The surface that the binder covered on its target, a DUF2384 domain-containing protein from Alphaproteobacteria, was made up of helical segments and adjoining loops. It presented a mixture of aliphatic, aromatic, polar and basic side chains.

The target sequence was: MQRAVVSLGTRWELTDDEMAVLLGGVSVRTYARWKVGQLGRAGIDTAARMSNLMGIHKALRLLFKDAARGYGWIKRENTTFGGKTALDVMLGGQLTDLMRVRSYLDTVRGAW

The binder was an antibody Fv with the starting sequence: VH: QVQLQESGPGLVKPSETLSLTCTVSGFSVSTGLLHWVRQAPGKGLEWLGVILLVSFIEYNTPFTSRLTISVDTSKNQFSLKLSSVTAADTAVYYCARHKGDQPWHWGQGTLVTVSS VL: EIVLTQSPDFQSVTPKEKVTITCRASQSVSSSLHWYQQKPDQSPKLLIKHASTLVSGIPSRFSGSGSGTDFTLTINSLEAEDAATYYCQQSLFISVTFGQGTKLEIK

Predicted starting complex, target first:
Amino acid sequence: MQRAVVSLGTRWELTDDEMAVLLGGVSVRTYARWKVGQLGRAGIDTAARMSNLMGIHKALRLLFKDAARGYGWIKRENTTFGGKTALDVMLGGQLTDLMRVRSYLDTVRGAW
Amino acid sequence: QVQLQESGPGLVKPSETLSLTCTVSGFSVSTGLLHWVRQAPGKGLEWLGVILLVSFIEYNTPFTSRLTISVDTSKNQFSLKLSSVTAADTAVYYCARHKGDQPWHWGQGTLVTVSS
Amino acid sequence: EIVLTQSPDFQSVTPKEKVTITCRASQSVSSSLHWYQQKPDQSPKLLIKHASTLVSGIPSRFSGSGSGTDFTLTINSLEAEDAATYYCQQSLFISVTFGQGTKLEIK
């Protein structure tokens, strides 16, 4: 899972600082070590955050044929988020912020 | 029951913006998937884009820079704007709606001609 | 983008004959492939959904088969009213694609 999350951070074009916020209990220095293959154990909260990030990614891959359109979606403004991007919501720093974006995408898939 | 009707100018000058509205009855525009499809004279069907939940939008790739789809829930309408039109944008424009795997309900189509 | 290629582009056919139209997808669309009929000056009309499910109210002479990349629409005894253009459509993703169309005319 950690390798997949590192890859996703790269495909989403996120900074190490941004990824550390999304992962919670992971420092920027620890995330930089993950990027060079020096993986460690993730706490329960970080594991839940990684699961939600992978769920967001999987939902976008099911919705968008073009992977680049899916990767770019989190940076598009959305009226559901009050004109903010999904990334803006996700960077709120709480697990529930990630769950809110995932829940929205699950609702989109269910409406489809 | 479910009905969709396209409306808007039938003639648009090159380089201007083509603007169409789909007026819907029998369901709320906040539900289901709302599509725009066009068909140039003598040609096939071309999907333009979709909106659902008032907020989730996807466009066909060639149109991403020129096309806007939006919803007006107070009027139970959804709209299409296509900027910088040329003669190649002359077509019959259809709005359509479906929910889940149910058959699409189509409008009757409206011809828009792009000409000087 | 998923490209749908139909064959043939055009076919002139005799009434009561069996007609077969094919649709080939550039990548697998599973069973998310649908068939439409369009007559002049009319909106498209759904015939077959999910590759093989006949839509309520469509005559049983229409049938569909296939999955993945290769799909077939069959008309088992063509009637004069079946003269139309036929399109396949994929809906595996939120973005939809239509085939280029197959025009059937009656001899």

Binder residues are marked HC for the heavy chain or LC for the light chain, and numbered sequentially along each chain rather than by an antibody convention. Residues without a prefix belong to the target. No experiment stood behind the structures or the binding outcomes; both were computed predictions. Each mutant was built on the running best and compared with it.

## LC Q27Y

The substitution LC Q27Y, in CDR-L1, scored above the starting design. The glutamine had hydrogen-bonded to target K65 and packed against it, whereas the tyrosine kept only the packing. An aromatic ring offers a broad face to the methylene groups of a lysine, which may have outweighed the lost hydrogen bond. This mutant became the running best.

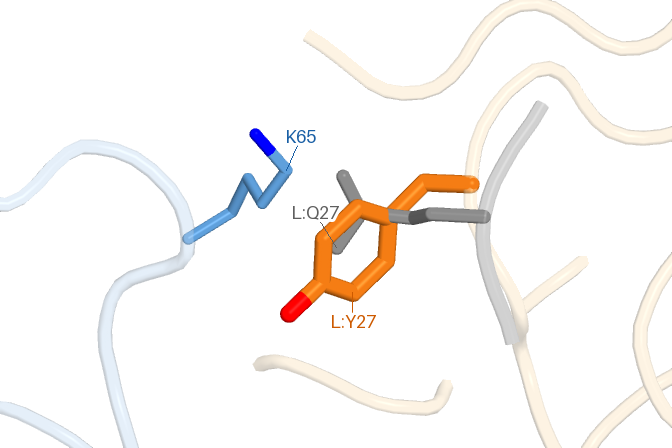
LC Q27Y is shown beside target K65, with the old side chain in gray, the new one in orange and the target residue in blue. Each close-up shows one of several predicted models, with close polar atoms joined by dashes; the text follows the consensus of the predictions, so the two can differ.

## LC L92D

Computed binding went down with LC L92D in CDR-L3. The leucine had only grazed target L62 and W112, and the aspartate retained just the marginal contact with W112. Since little packing was lost, the penalty more plausibly came from placing a charge, which is costly to remove from water, beside nonpolar residues. The leucine was kept.

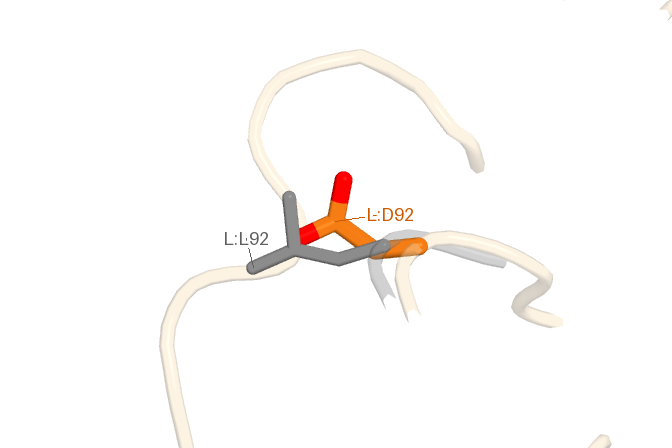
LC L92D is shown with no target residue near enough to be drawn.

## HC V54L and HC F56L

Together, the CDR-H2 substitutions HC V54L and HC F56L were predicted to destabilize the complex severely. Either side chain at HC position 54 merely brushed target T79. HC F56, however, had lain against target L63, F64, W73, Y104 and V108, with a backbone hydrogen bond to Y104, and the leucine replacing it reached only V108. New contacts from HC L53 to target Y104 and from HC S55 to target N78 did not compensate. Poor filling of this hydrophobic pocket was the likeliest cause, although the substitutions were not tested separately. Neither was retained.

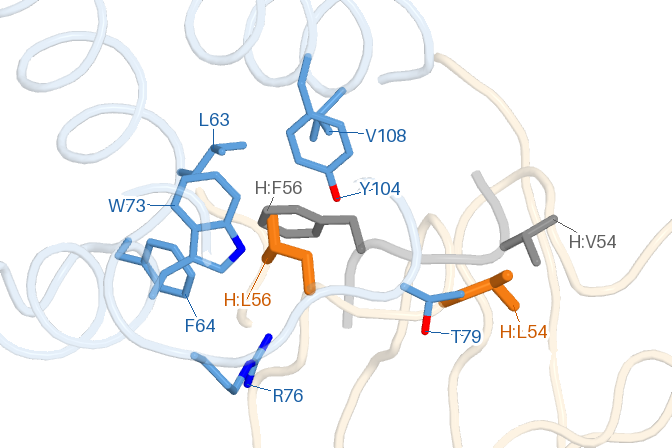
HC V54L and HC F56L are shown with target L63, F64, W73, R76, T79, Y104 and V108.

## HC L33A

The CDR-H1 mutant HC L33A was predicted to bind more tightly than the running best. Alanine still contacted target W112, as leucine had, and HC H35, HC V50 and HC L52 now packed against that tryptophan too. The smaller side chain apparently allowed the indole ring to settle further into the binder, so that removing atoms at one position created contacts at others. The substitution was carried forward.

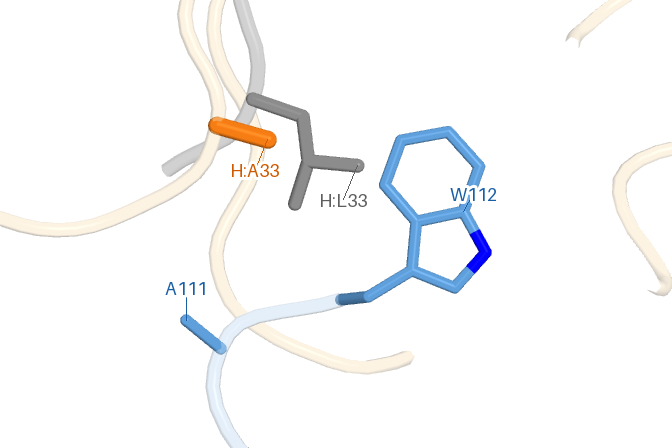
HC L33A is shown next to target A111 and W112.

## HC E58Q

The calculation disfavored HC E58Q in CDR-H2. The glutamate had formed salt bridges with target R69 and R76 while resting against F64. Glutamine packed against F64 and R69, and HC T61 gained a hydrogen bond to R69, but the salt bridges were gone. Because the two side chains are nearly the same shape, the result pointed to the negative charge as the useful feature. The glutamate stayed.

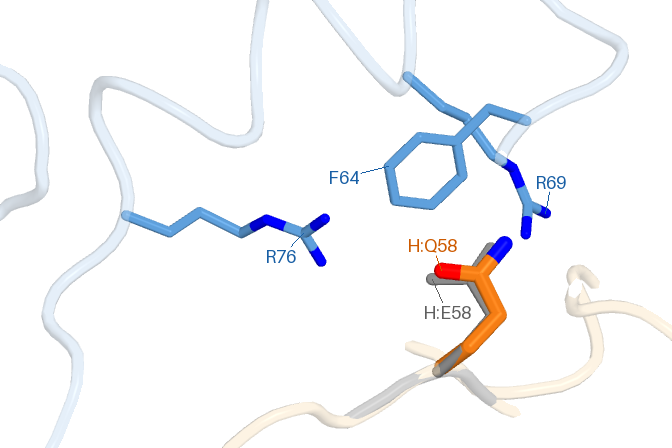
HC E58Q is shown with target F64, R69 and R76.

## HC L53S

HC L53S, also in CDR-H2, left computed binding essentially unchanged. The leucine had lain along the target helix at Y104, T107 and V108, while the serine made only glancing contact with T80, T107 and V108. The backbone hydrogen bond from LC F93 to target W112 also disappeared. The contacts did not explain why these losses were tolerated, and the running best stood.

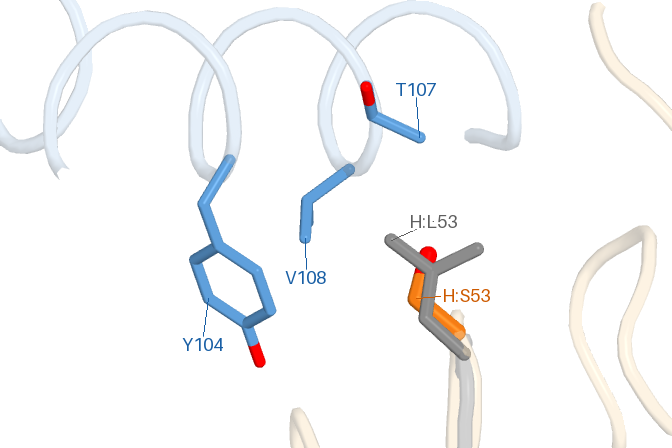
HC L53S is shown alongside target Y104, T107 and V108.

## HC D101E

The CDR-H3 mutant HC D101E scored about level with the running best. Both acids only skimmed target W112, so the extra methylene probably had little to engage. LC F93 again lost its backbone hydrogen bond to W112 without evident cost. The substitution was not adopted.

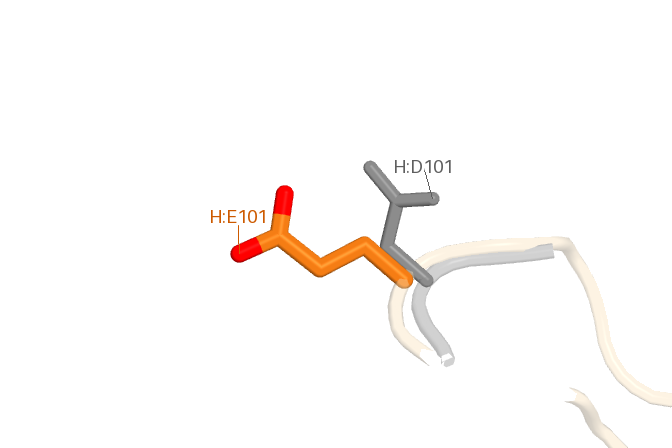
HC D101E is shown without target residues, none being close enough to draw.

## HC K99Y

With HC K99Y in CDR-H3, computed binding went down sharply. The lysine had lightly touched target A111, and the tyrosine found no persistent contact. Elsewhere, HC V50 lost its packing against target W112, HC L52 lost its packing against A111, and LC F93 lost its backbone hydrogen bond to W112. The rigid, bulky ring may therefore have disturbed the site that held the end of the target chain. The lysine was retained.

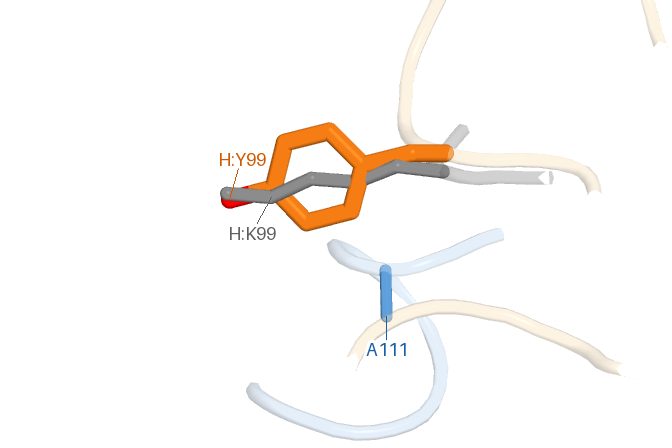
HC K99Y is shown near target A111.

## HC V54G and LC F93Y

The combination of HC V54G in CDR-H2 and LC F93Y in CDR-L3 was favored by the calculation. Glycine, like valine, scarcely met target T79. The tyrosine preserved the phenylalanine's packing against target L63, F64 and K65 and its backbone hydrogen bond to W112, but no longer packed against L62. Contact between HC A33 and W112 also became marginal.

These changes did not account for the gain. Glycine might have relaxed the loop backbone, or the hydroxyl might have suited a partly exposed ring, but neither substitution could be credited alone. Both entered the running best.

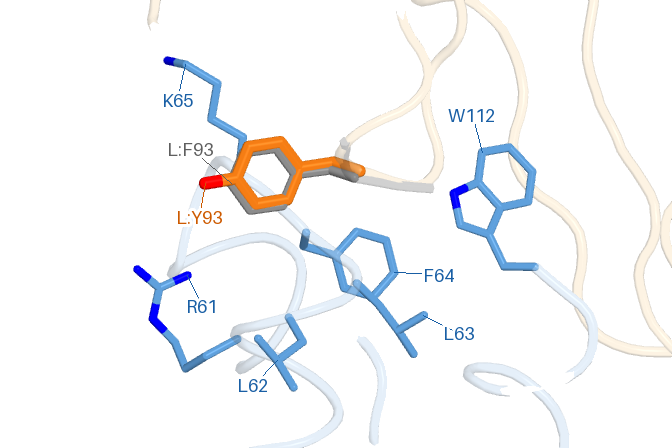
LC F93Y is shown with target R61, L62, L63, F64, K65 and W112.

## HC F56P

The mutant HC F56P scored far below the running best. Proline gave up all of the phenylalanine's pocket contacts and its backbone hydrogen bond to target Y104, leaving only a faint contact with R76. The hydrogen bond from HC S55 to Y104 and the salt bridge from HC E58 to R76 were lost as well. Proline lacks an amide hydrogen and restricts the backbone, so it probably distorted CDR-H2 besides emptying the pocket. It was discarded.

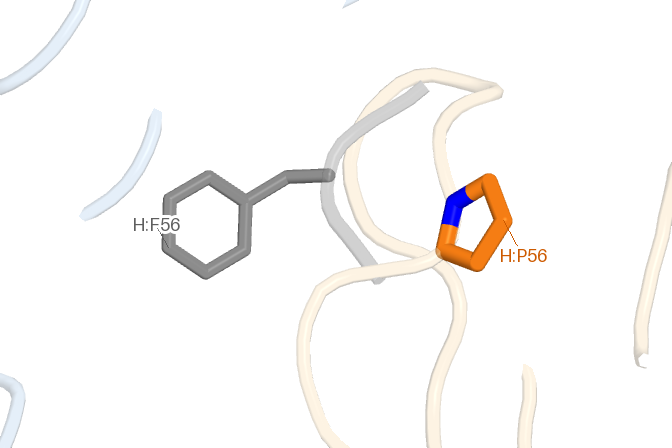
HC F56P is shown with the old binder laid onto the new pose and no target residue close enough to be drawn.

## HC F56Y

HC F56Y was predicted to bind much more weakly. Although tyrosine adds only a hydroxyl, it kept just the packing against target F64 and W73, losing L63, Y104 and V108 along with the backbone hydrogen bond. The pocket seemingly could not accommodate a polar group at the tip of the ring. Phenylalanine remained in place.

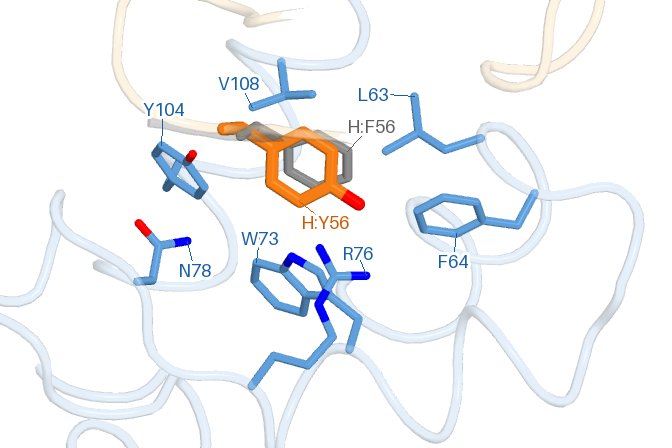
HC F56Y is shown among target L63, F64, W73, R76, N78, Y104 and V108.

## HC A33R

The calculation strongly disfavored HC A33R in CDR-H1. Where the alanine had made only slight contact with target A111 and W112, the arginine hydrogen-bonded to the backbone of both and packed against W112. At the same time, HC V50 and HC H98 lost their packing against W112, and HC L52 lost its packing against A111. As with the original leucine, a large side chain here appeared to keep the tryptophan from seating fully. The alanine was kept.

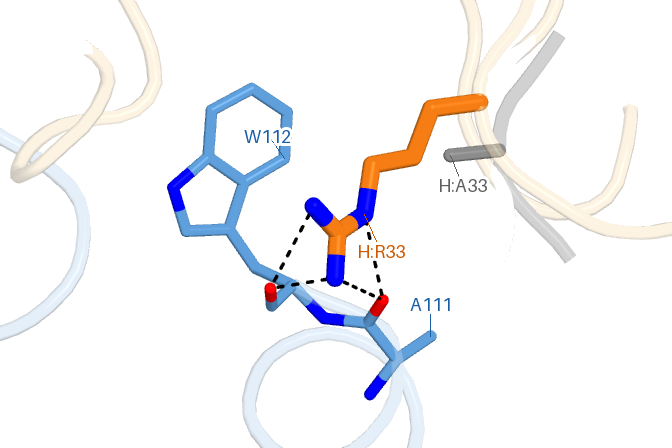
HC A33R is shown beside target A111 and W112.

## HC L52R and HC F56S

Computed binding fell steeply when HC L52R and HC F56S were combined in CDR-H2. The leucine had packed against target A111 and W112, and the phenylalanine had occupied the pocket lined by L63, F64, W73, Y104 and V108. The mutant could not be placed reliably on the target, so its contacts were unknown. Introducing a charged and a small polar residue at hydrophobic sites was a plausible cause, but their shares could not be separated. Both substitutions were dropped.

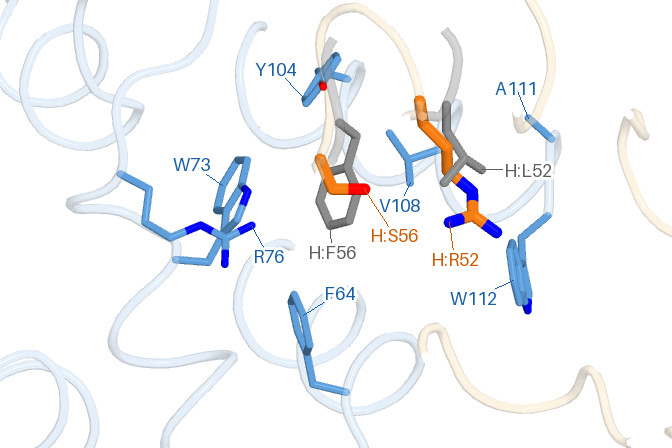
HC L52R and HC F56S are shown with the mutant laid onto the earlier design's pose, among target F64, W73, R76, Y104, V108, A111 and W112.

## HC K99R

The CDR-H3 substitution HC K99R was neither favored nor disfavored by the calculation. Arginine grazed target A111 just as lysine had. Set against the tyrosine result, this suggested that the position accepted a long, flexible, basic side chain, whether for its shape or its charge. The running best was unchanged.

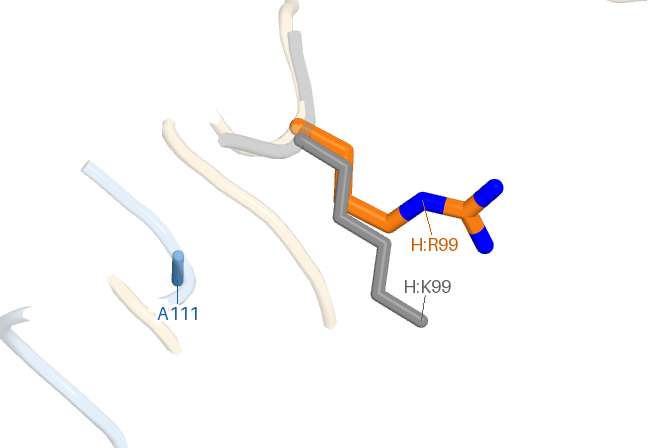
HC K99R is shown with target A111.

## HC F56M

HC F56M scored about the same as the running best. Methionine lost the packing against target L63 and F64 but held W73, Y104 and V108, together with the backbone hydrogen bond to Y104. HC A33 also regained its packing against target W112. Being nonpolar, unbranched and flexible, methionine could probably adapt to the pocket, and it preserved contacts with Y104 that leucine, proline and tyrosine at this position had lost. It offered no advantage and was not carried forward.

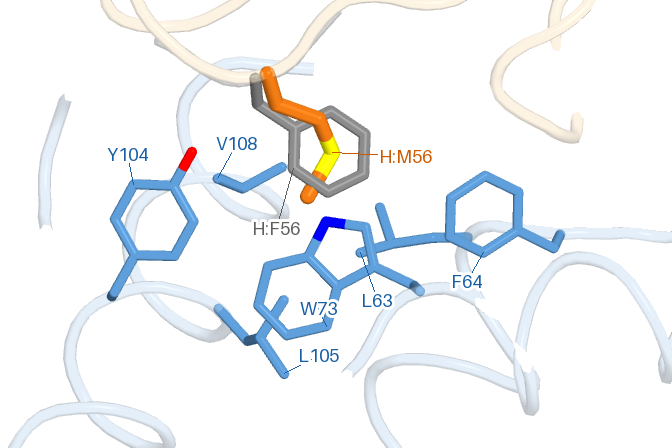
HC F56M is shown among target L63, F64, W73, Y104, L105 and V108.

## LC L92Y

The predicted stability of the complex held steady with LC L92Y in CDR-L3. Of the leucine's marginal contacts with target L62 and W112, the tyrosine kept only the latter, while HC A33 gained packing against W112 and HC F56 against L105. Aspartate had made the same direct contact and scored lower, which supported the inference that charge mattered more than size here. The leucine stayed.

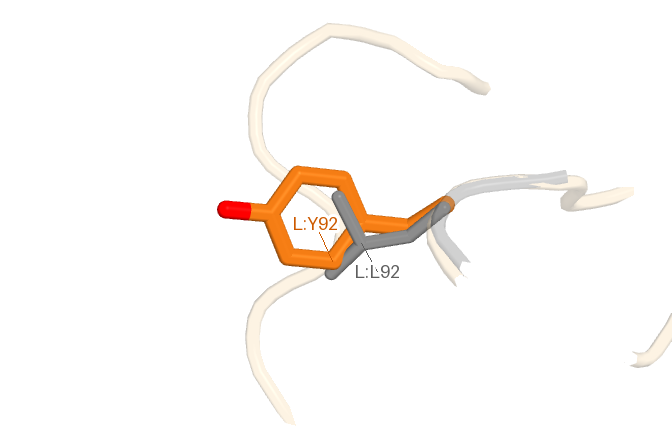
LC L92Y is shown with no target residue within drawing range.

## The resulting design and its interface

The best design overall carried HC L33A, HC V54G, LC Q27Y and LC F93Y. It scored far above the starting design, and its interface was predicted with confidence.

Its sequence was: VH: QVQLQESGPGLVKPSETLSLTCTVSGFSVSTGALHWVRQAPGKGLEWLGVILLGSFIEYNTPFTSRLTISVDTSKNQFSLKLSSVTAADTAVYYCARHKGDQPWHWGQGTLVTVSS VL: EIVLTQSPDFQSVTPKEKVTITCRASYSVSSSLHWYQQKPDQSPKLLIKHASTLVSGIPSRFSGSGSGTDFTLTINSLEAEDAATYYCQQSLYISVTFGQGTKLEIK

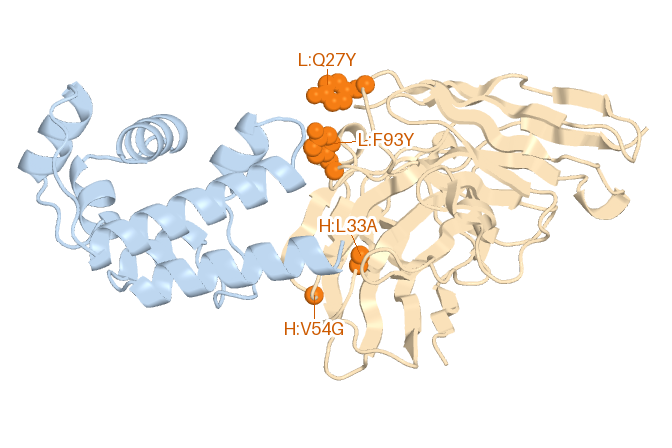
The whole final complex is shown with the target in pale blue, the binder in pale orange and the side chains that differ from the start as orange spheres.

The predictions favored a binder built around two hydrophobic features of the target. The pocket formed by L63, F64, W73, Y104 and V108 called for phenylalanine at HC position 56, with methionine a comparable alternative. Target W112 was best received by a lining of HC H35, HC V50, HC L52, HC H98, LC I94 and LC V96, with a small residue at HC position 33 apparently leaving it room. Around these sites, the calculation preferred an acid at HC position 58 facing target R69 and R76, and tyrosine at LC position 27 against K65. An aromatic ring at LC position 93 covered target L63 to K65.

HC positions 53 and 101 tolerated the substitutions tried. The choices to avoid, according to the predictions, were proline or tyrosine at HC position 56, and probably leucine or serine there, although those two were tested only alongside other substitutions. Also disfavored were bulk at HC position 33, loss of the charge at HC position 58, tyrosine in place of a flexible basic residue at HC position 99, and an acid at LC position 92.